The binder covers a largely hydrophobic surface on a putative pre-16S rRNA nuclease from the Parcubacteria group. Two of the target's helices, the loop between them and a neighbouring strand form this surface, with charged and polar side chains around its rim.

Target sequence: MKVLAIDYGAKRVGLAIGDSETNLALPHGVLADMNDDELVNRLKEIIIEEEIDIIIVGEPVTLMGHASEQTQKSREFAQFLEKYLTVPVKLFDERLTSRRADAATLGATMPTRNRDELAAMFLLQDYLDKQKSNNF

The starting design is a 75-residue minibinder: GEPLTEKERQVKRGAREYYKYWKKEFPDLSPEELKEVVEMTVRLNFPHIYEGVSEEQFQRYKRIVEEEIERLENQ

The binder's first helix runs along the target's strand, at Leu24 and Leu26, and reaches target Glu117 and Leu118. Its second helix lies against target Leu106, Met121 and Phe122, and the connecting loop covers target Met110. All structures and outcomes described here come from computation, with no experimental measurement. Every mutation is in the binder, and each variant is built on and compared with the incumbent, the best design so far.

## Variant 1

The mutations are Trp22 to Leu, Leu44 to Glu and Phe46 to Leu. Trp22 rests against target Leu106, Met110 and Leu118, Leu44 against target Phe122, and Phe46 against target Leu24 and Gln125.

With these changes, the predicted association deteriorates sharply, and no reliable bound arrangement emerges. Shrinking two aromatic residues while placing a carboxylate beside a phenyl ring plausibly removes too much hydrophobic contact.

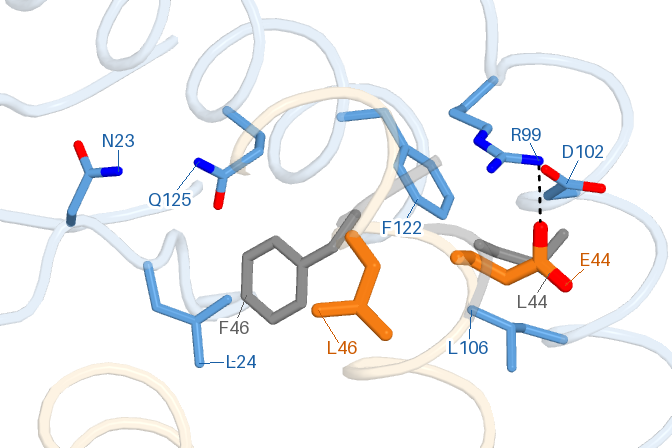
Leu44 to Glu and Phe46 to Leu near target Leu24, Phe122 and Gln125, with old side chains gray, new ones orange and target residues blue. In every panel, a dashed line is a polar contact in that particular model; the text counts only contacts that most of the models share.

## Variant 2

Tyr18 to Ala and Tyr21 to Asp accompany Phe46 to Leu. Tyr18 covers target Leu24 and Leu26, while Tyr21 touches target Pro27 and Leu118 and hydrogen-bonds to target Glu117.

Affinity is estimated to be far below the incumbent's, and the binder cannot be placed with confidence. Three rings are gone, and the aspartate may also repel target Glu117.

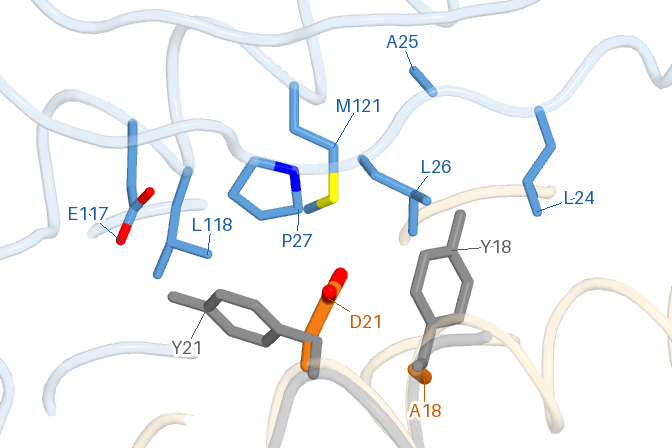
Tyr21 to Asp and Tyr18 to Ala, laid onto the earlier design's pose, near target Leu24, Leu26 and Glu117.

## Variant 3

Gly14 to Ala alters a first-helix residue that grazes target Leu24. Leu29 to Ile alters a loop residue lying against target Met110.

The prediction is a gain in affinity, and this variant becomes the incumbent. Both positions keep their contacts, and binder Leu44 now reaches target Asp102. Alanine favors a helix more than glycine does, so it may steady the binding surface, although the two mutations cannot be separated.

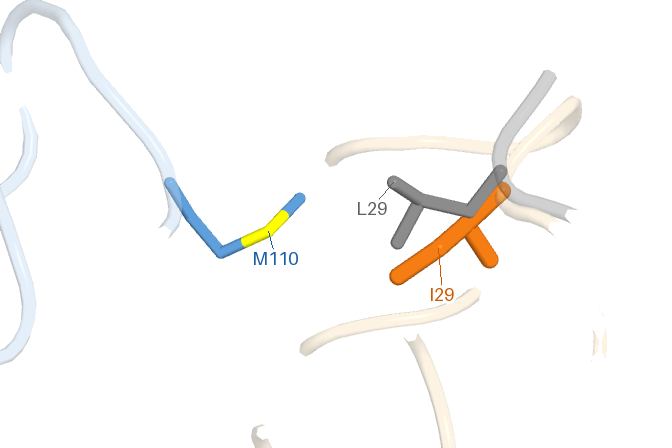
Leu29 to Ile beside target Met110.

## Variant 4

Tyr21 to Leu is combined with Met40 to Val and Leu44 to Met. Besides Tyr21's bond to target Glu117, this affects the second helix, where Met40 meets target Leu106 and Leu44 meets target Asp102, Leu106 and Phe122.

Computed affinity decreases greatly, and no dependable pose is found. All three replacements are hydrophobic, which suggests that shape and hydrogen bonding matter too. Leucine lacks the tyrosine's reach and hydroxyl, and valine is shorter than methionine.

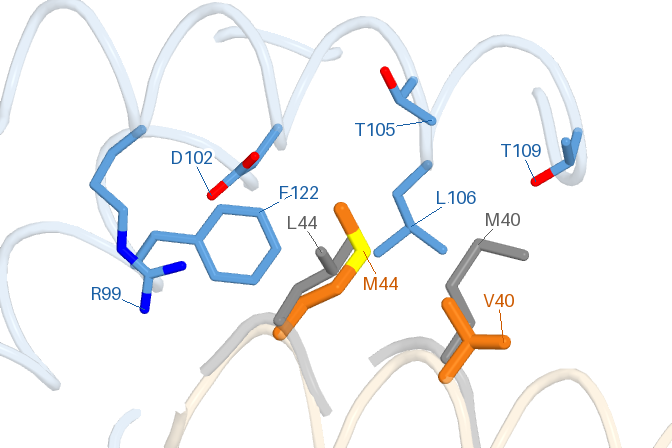
Leu44 to Met and Met40 to Val near target Leu106, Thr109 and Phe122.

## Variant 5

The mutations are Glu17 to Leu and Tyr21 to Phe. Glu17 lies across target Leu24 and Leu26, and Tyr21 offers its hydroxyl to target Glu117.

Of the two designs, the incumbent is predicted to bind much better. Leu17 keeps the glutamate's contacts, but Phe21 sits against target Leu26 and Pro27, losing Glu117 and Leu118. The hydroxyl may hold the ring in place, though Leu17 could share the blame.

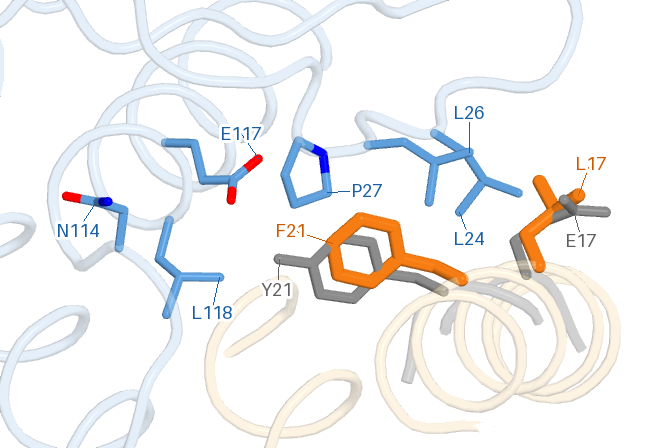
Tyr21 to Phe and Glu17 to Leu near target Leu24, Leu26, Pro27 and Glu117.

## Variant 6

Ala14 to Val and Thr41 to Met enlarge residues that respectively brush target Leu24 and contact target Met121.

The pair is predicted to reduce affinity. Val14 meets the leucine more fully and Met41 retains its partner, but binder Gln10 loses its hydrogen bond to target Asn23, and binder Ile29 and Val37 leave target Met110. The extra bulk may shift the binder on the surface.

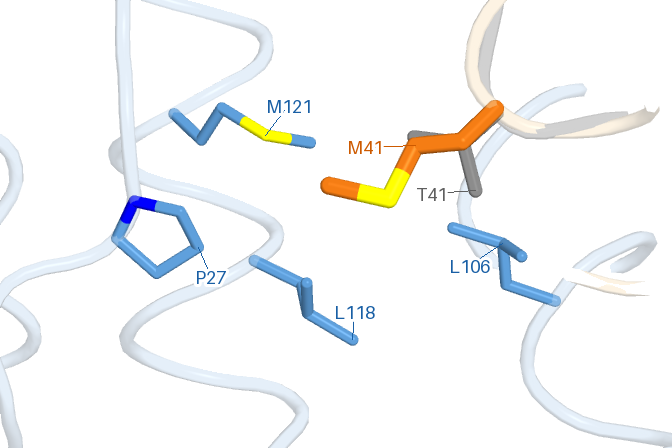
Thr41 to Met near target Leu106, Leu118 and Met121.

## Variant 7

Glu6 to Gln and Gln10 to Arg join Phe46 to Leu. Glu6 lightly touches target Lys132, Gln10 bonds to the backbone of target Asn23, and Phe46 spans target Leu24 and Gln125.

With these mutations, the modelled association weakens greatly. Arg10 keeps the backbone bond and adds a salt bridge to target Asp129, but Gln6 has no lasting contact and Leu46 only skims target Gln125. The new ion pair apparently cannot offset these losses.

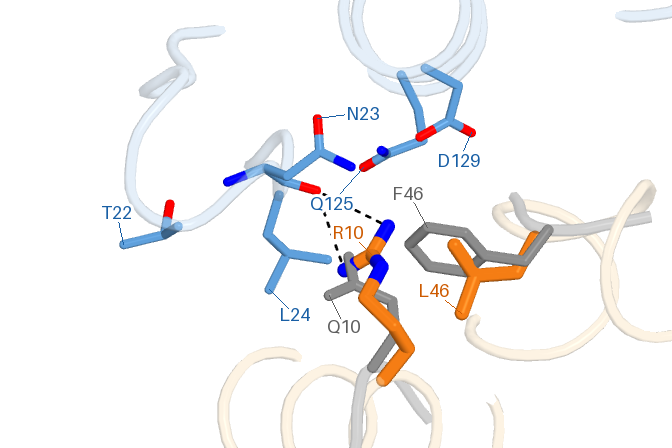
Gln10 to Arg and Phe46 to Leu near target Asn23, Gln125 and Asp129.

## Variant 8

Here the mutations are Ala14 to Ser, Leu44 to Lys and Phe46 to Met. Ala14 and Phe46 both border target Leu24, and Leu44 sits among target Asp102, Leu106 and Phe122.

The variant's estimated affinity is much lower than the incumbent's. Lys44 pairs with target Asp102 but loses Leu106, while Ser14 and Met46 make only faint contact with target Leu24. Thinner hydrophobic coverage probably outweighs the salt bridge.

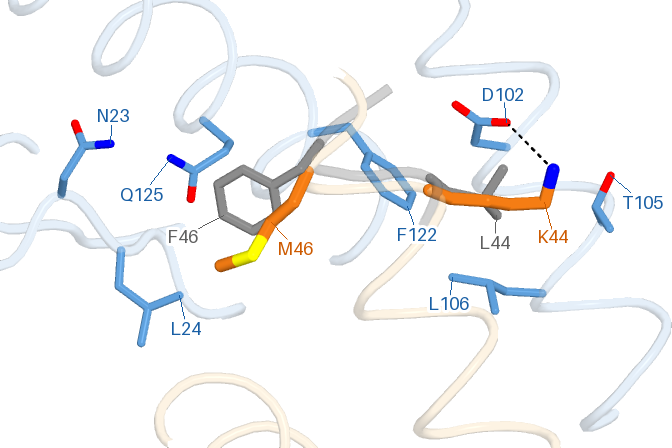
Leu44 to Lys and Phe46 to Met near target Leu24, Asp102 and Phe122.

## Variant 9

Glu17 to Arg and Tyr18 to Leu change neighbours that together cover target Leu24 and Leu26. Tyr18 also reaches target Met121.

The computation points to a large loss in affinity and yields no trustworthy pose. Leucine may be too small to replace the ring, and the charge reversal could add to the disruption.

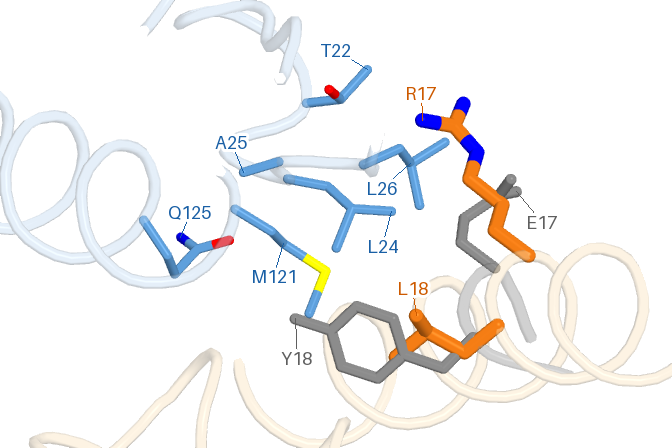
Tyr18 to Leu and Glu17 to Arg near target Leu24, Leu26 and Met121.

## Variant 10

Leu44 to Arg, Phe46 to Tyr and Pro47 to Trp cluster where the second helix ends. Leu44 contacts target Asp102, Leu106 and Phe122, Phe46 contacts target Leu24 and Gln125, and Pro47 grazes target Arg95.

Predicted affinity falls steeply. Arg44 forms a salt bridge with target Asp102, Tyr46 hydrogen-bonds to target Asn23 and Gln125, and Trp47 finds no steady partner. Positions 44 and 46 lose target Leu106 and Leu24, so polar bonds again seem a poor exchange for hydrophobic contact.

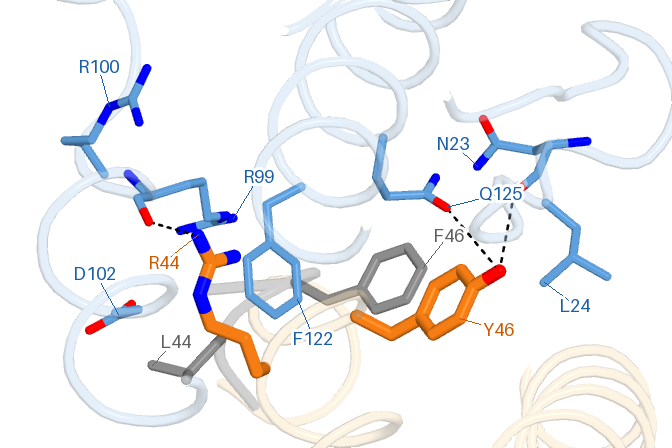
Leu44 to Arg and Phe46 to Tyr near target Asn23, Asp102 and Gln125.

## Variant 11

The mutations are Tyr18 to His, Leu44 to Phe and Asn45 to Ile. Tyr18 spans target Leu24, Leu26 and Met121, while Leu44 and Asn45 flank target Phe122, with Asn45 also touching Met121 and Gln125.

The incumbent is expected to be the stronger binder by far. His18 bonds to the backbone of target Ala25 but loses Leu24 and Met121, and Ile45 loses target Gln125. Phe44 keeps the leucine's partners, yet binder Trp22 leaves target Leu106, hinting that the larger ring crowds the site.

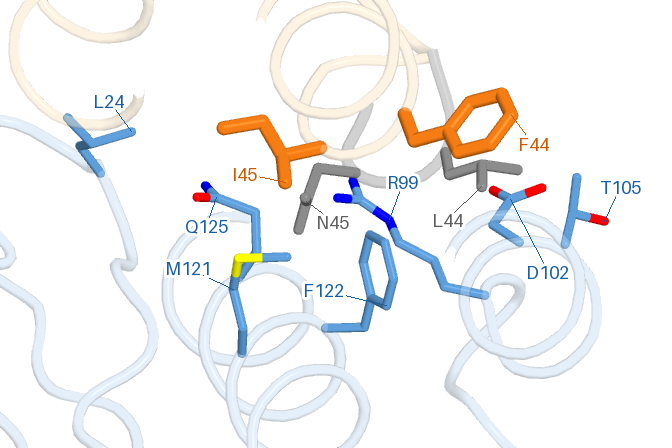
Leu44 to Phe and Asn45 to Ile near target Met121, Phe122 and Gln125.

## Variant 12

Lys7 to Arg and Ile49 to Phe involve residues with no persistent target contact. Glu25 to Gln involves a carboxylate close to target Glu117.

The set is predicted to enhance affinity, and all three mutations are carried forward. Gln25 lightly touches target Glu117, while Arg7 and Phe49 stay out of contact. Relief of like-charge repulsion is the simplest explanation, though the other two may contribute indirectly.

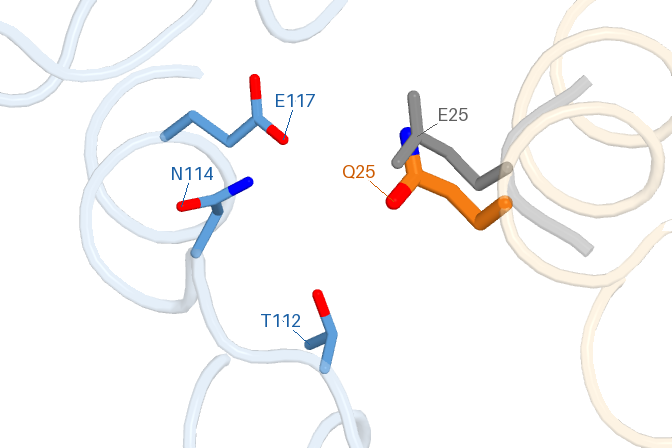
Glu25 to Gln near target Thr112, Asn114 and Glu117.

## Variant 13

The mutations are Arg9 to Glu, Ile29 to Lys and Met40 to Leu. Arg9 has no steady target partner, Ile29 touches target Met110, and Met40 touches target Leu106.

With these changes, the predicted association improves, giving a new incumbent. Glu9 stays clear of the target, and Lys29 still lies against target Met110. Leu40 contacts target Leu106 and Thr109, while binder Thr41 and Leu44 gain target Leu106 and Thr105, respectively. The second helix appears to seat more closely, perhaps because of Leu40.

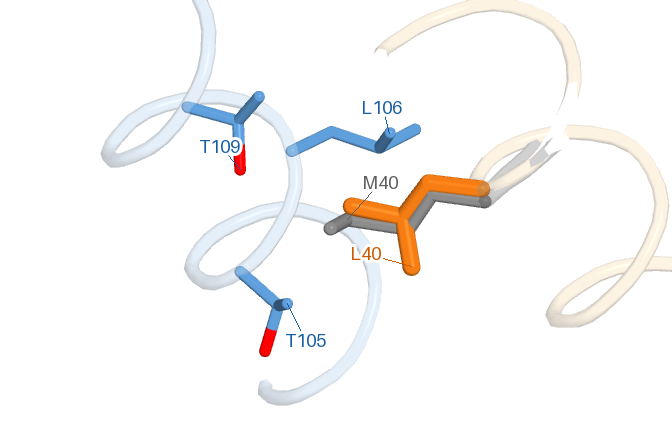
Met40 to Leu near target Thr105, Leu106 and Thr109.

## Variant 14

Ala14 to Leu, Glu17 to Leu and Lys29 to Phe all add hydrophobicity. Ala14 grazes target Leu24, Glu17 covers target Leu24 and Leu26, and Lys29 meets target Met110.

Affinity is estimated to be far below the incumbent's. Leu14 gains no contact, Leu17 loses target Leu26, and Phe29 moves to target Pro111. Binder Glu6 loses its salt bridge to target Lys132 and binder Gln10 its bonds to the target backbone, suggesting that the first helix is displaced.

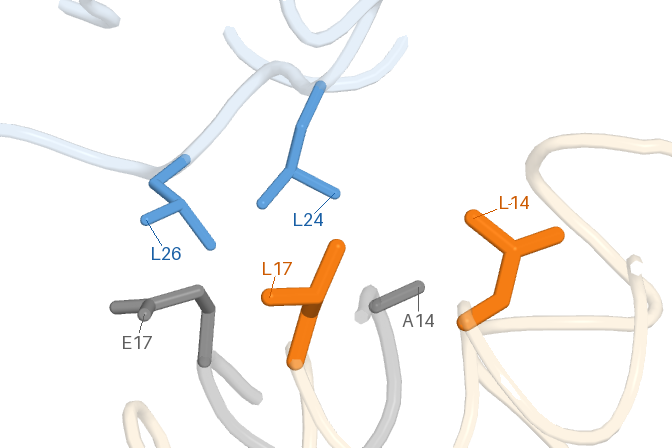
Glu17 to Leu and Ala14 to Leu beside target Leu24 and Leu26.

## Variant 15

Gln10 to Asn, Ala14 to Gly and Tyr18 to Leu shrink residues along the first helix. Gln10 bonds to the backbone of target Thr22 and Asn23, Ala14 brushes target Leu24, and Tyr18 covers target Leu24 and Leu26.

A large loss in affinity is predicted. Asn10 keeps only the bond to target Thr22, and Leu18 only the contact with target Leu26. The shorter side chains seem unable to span the strand, and glycine may loosen the helix.

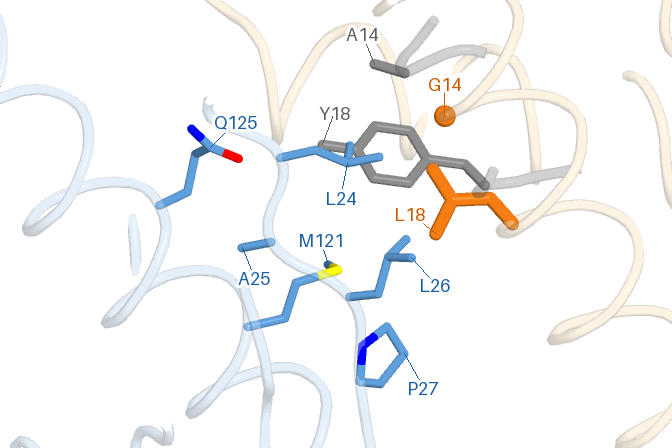
Tyr18 to Leu and Ala14 to Gly near target Leu24 and Leu26.

## Variant 16

The mutations are Arg13 to Trp and Leu40 to His. Arg13 lies against target Leu24, and Leu40 against target Leu106 and Thr109.

Computed affinity decreases relative to the incumbent. Trp13 keeps the same partner, but His40 loses target Thr109, and binder Leu44 loses target Thr105. A flat, polar ring probably fits here less well than leucine.

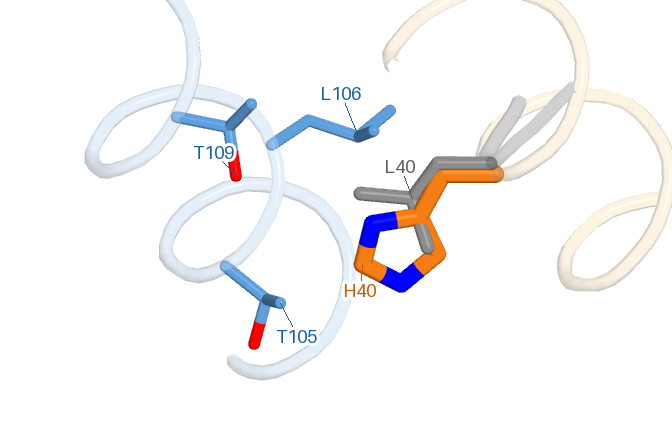
Leu40 to His near target Thr105, Leu106 and Thr109.

## Variant 17

Glu17 to Asp shortens the residue over target Leu24 and Leu26. Tyr21 to Leu replaces the ring that meets target Pro27, Glu117 and Leu118.

The incumbent is predicted to bind far more strongly, and the variant has no convincing pose. Leucine cannot bond to target Glu117, and aspartate likely brings its charge nearer the target's leucines while offering less aliphatic surface.

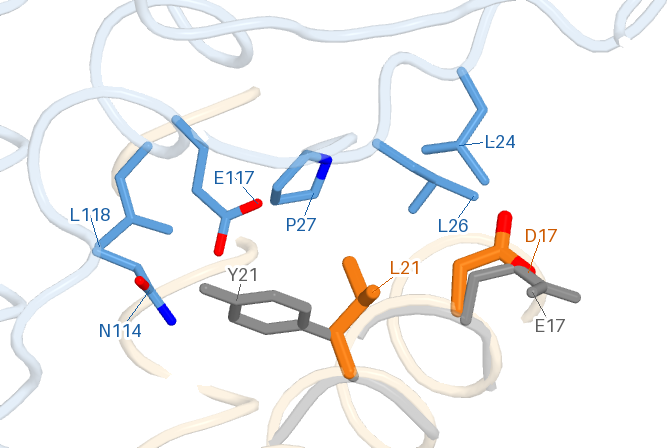
Tyr21 to Leu and Glu17 to Asp, laid onto the earlier design's pose, near target Leu24, Leu26 and Glu117.

## Variant 18

Glu17 to Ser accompanies Leu44 to Phe and Phe46 to Leu. Glu17 and Phe46 both touch target Leu24, and Leu44 sits among target Asp102, Thr105, Leu106 and Phe122.

The combination is predicted to reduce affinity severely. Ser17 and Leu46 both lose target Leu24, which may be the main cost. Phe44 retains its partners, but binder Leu40 loses target Leu106, again suggesting crowding.

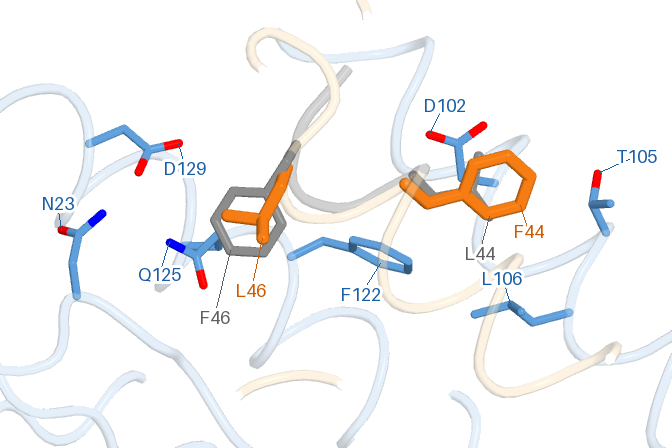
Leu44 to Phe and Phe46 to Leu near target Leu106, Phe122 and Gln125.

## Variant 19

The mutations are Gln10 to Arg and Phe26 to Asp. Gln10 bonds to the backbone of target Thr22 and Asn23, and Phe26 covers target Met110, Pro111 and Thr112.

With this pair, the modelled association deteriorates. Arg10 gains a salt bridge to target Asp129 but loses the bond to Thr22. Asp26 makes no lasting contact, and binder Trp22 and Leu40 both leave target Leu106. Removing the ring probably unsettles the surrounding hydrophobic cluster.

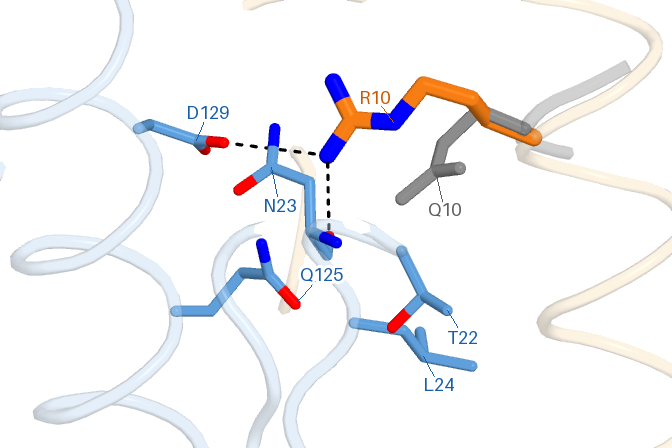
Gln10 to Arg near target Thr22, Asn23 and Asp129.

## What this target wants

The best design is variant 13: GEPLTEREEQVKRAAREYYKYWKKQFPDKSPEELKEVVELTVRLNFPHFYEGVSEEQFQRYKRIVEEEIERLENQ

It differs from the start at Arg7, Glu9, Ala14, Gln25, Lys29, Leu40 and Phe49. It is predicted to bind far better, with a confidently modelled interface.

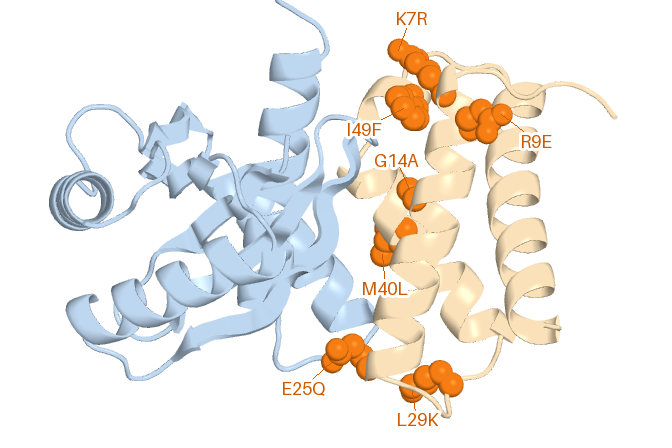
The final complex, with the target pale blue, the binder pale orange and side chains that differ from the start as orange spheres.

Because mutations always came in groups, preferences at single positions remain inferences. The predictions favor keeping the binder's aromatic core: Tyr18 and Phe46 over target Leu24, Trp22 and Phe26 around target Met110, and Tyr21 with its hydroxyl on target Glu117. They also favor leucine at binder positions 40 and 44, against target Leu106, and Asn45 beside target Phe122 and Gln125.

Along the first helix, they favor Gln10 for backbone hydrogen bonds, a small alanine at 14, the long side chain of Glu17 across the target's leucines, and a neutral residue at 25 near target Glu117. They disfavor shrinking the aromatic residues, adding bulk at 14, and giving up hydrophobic contact for salt bridges at the rim.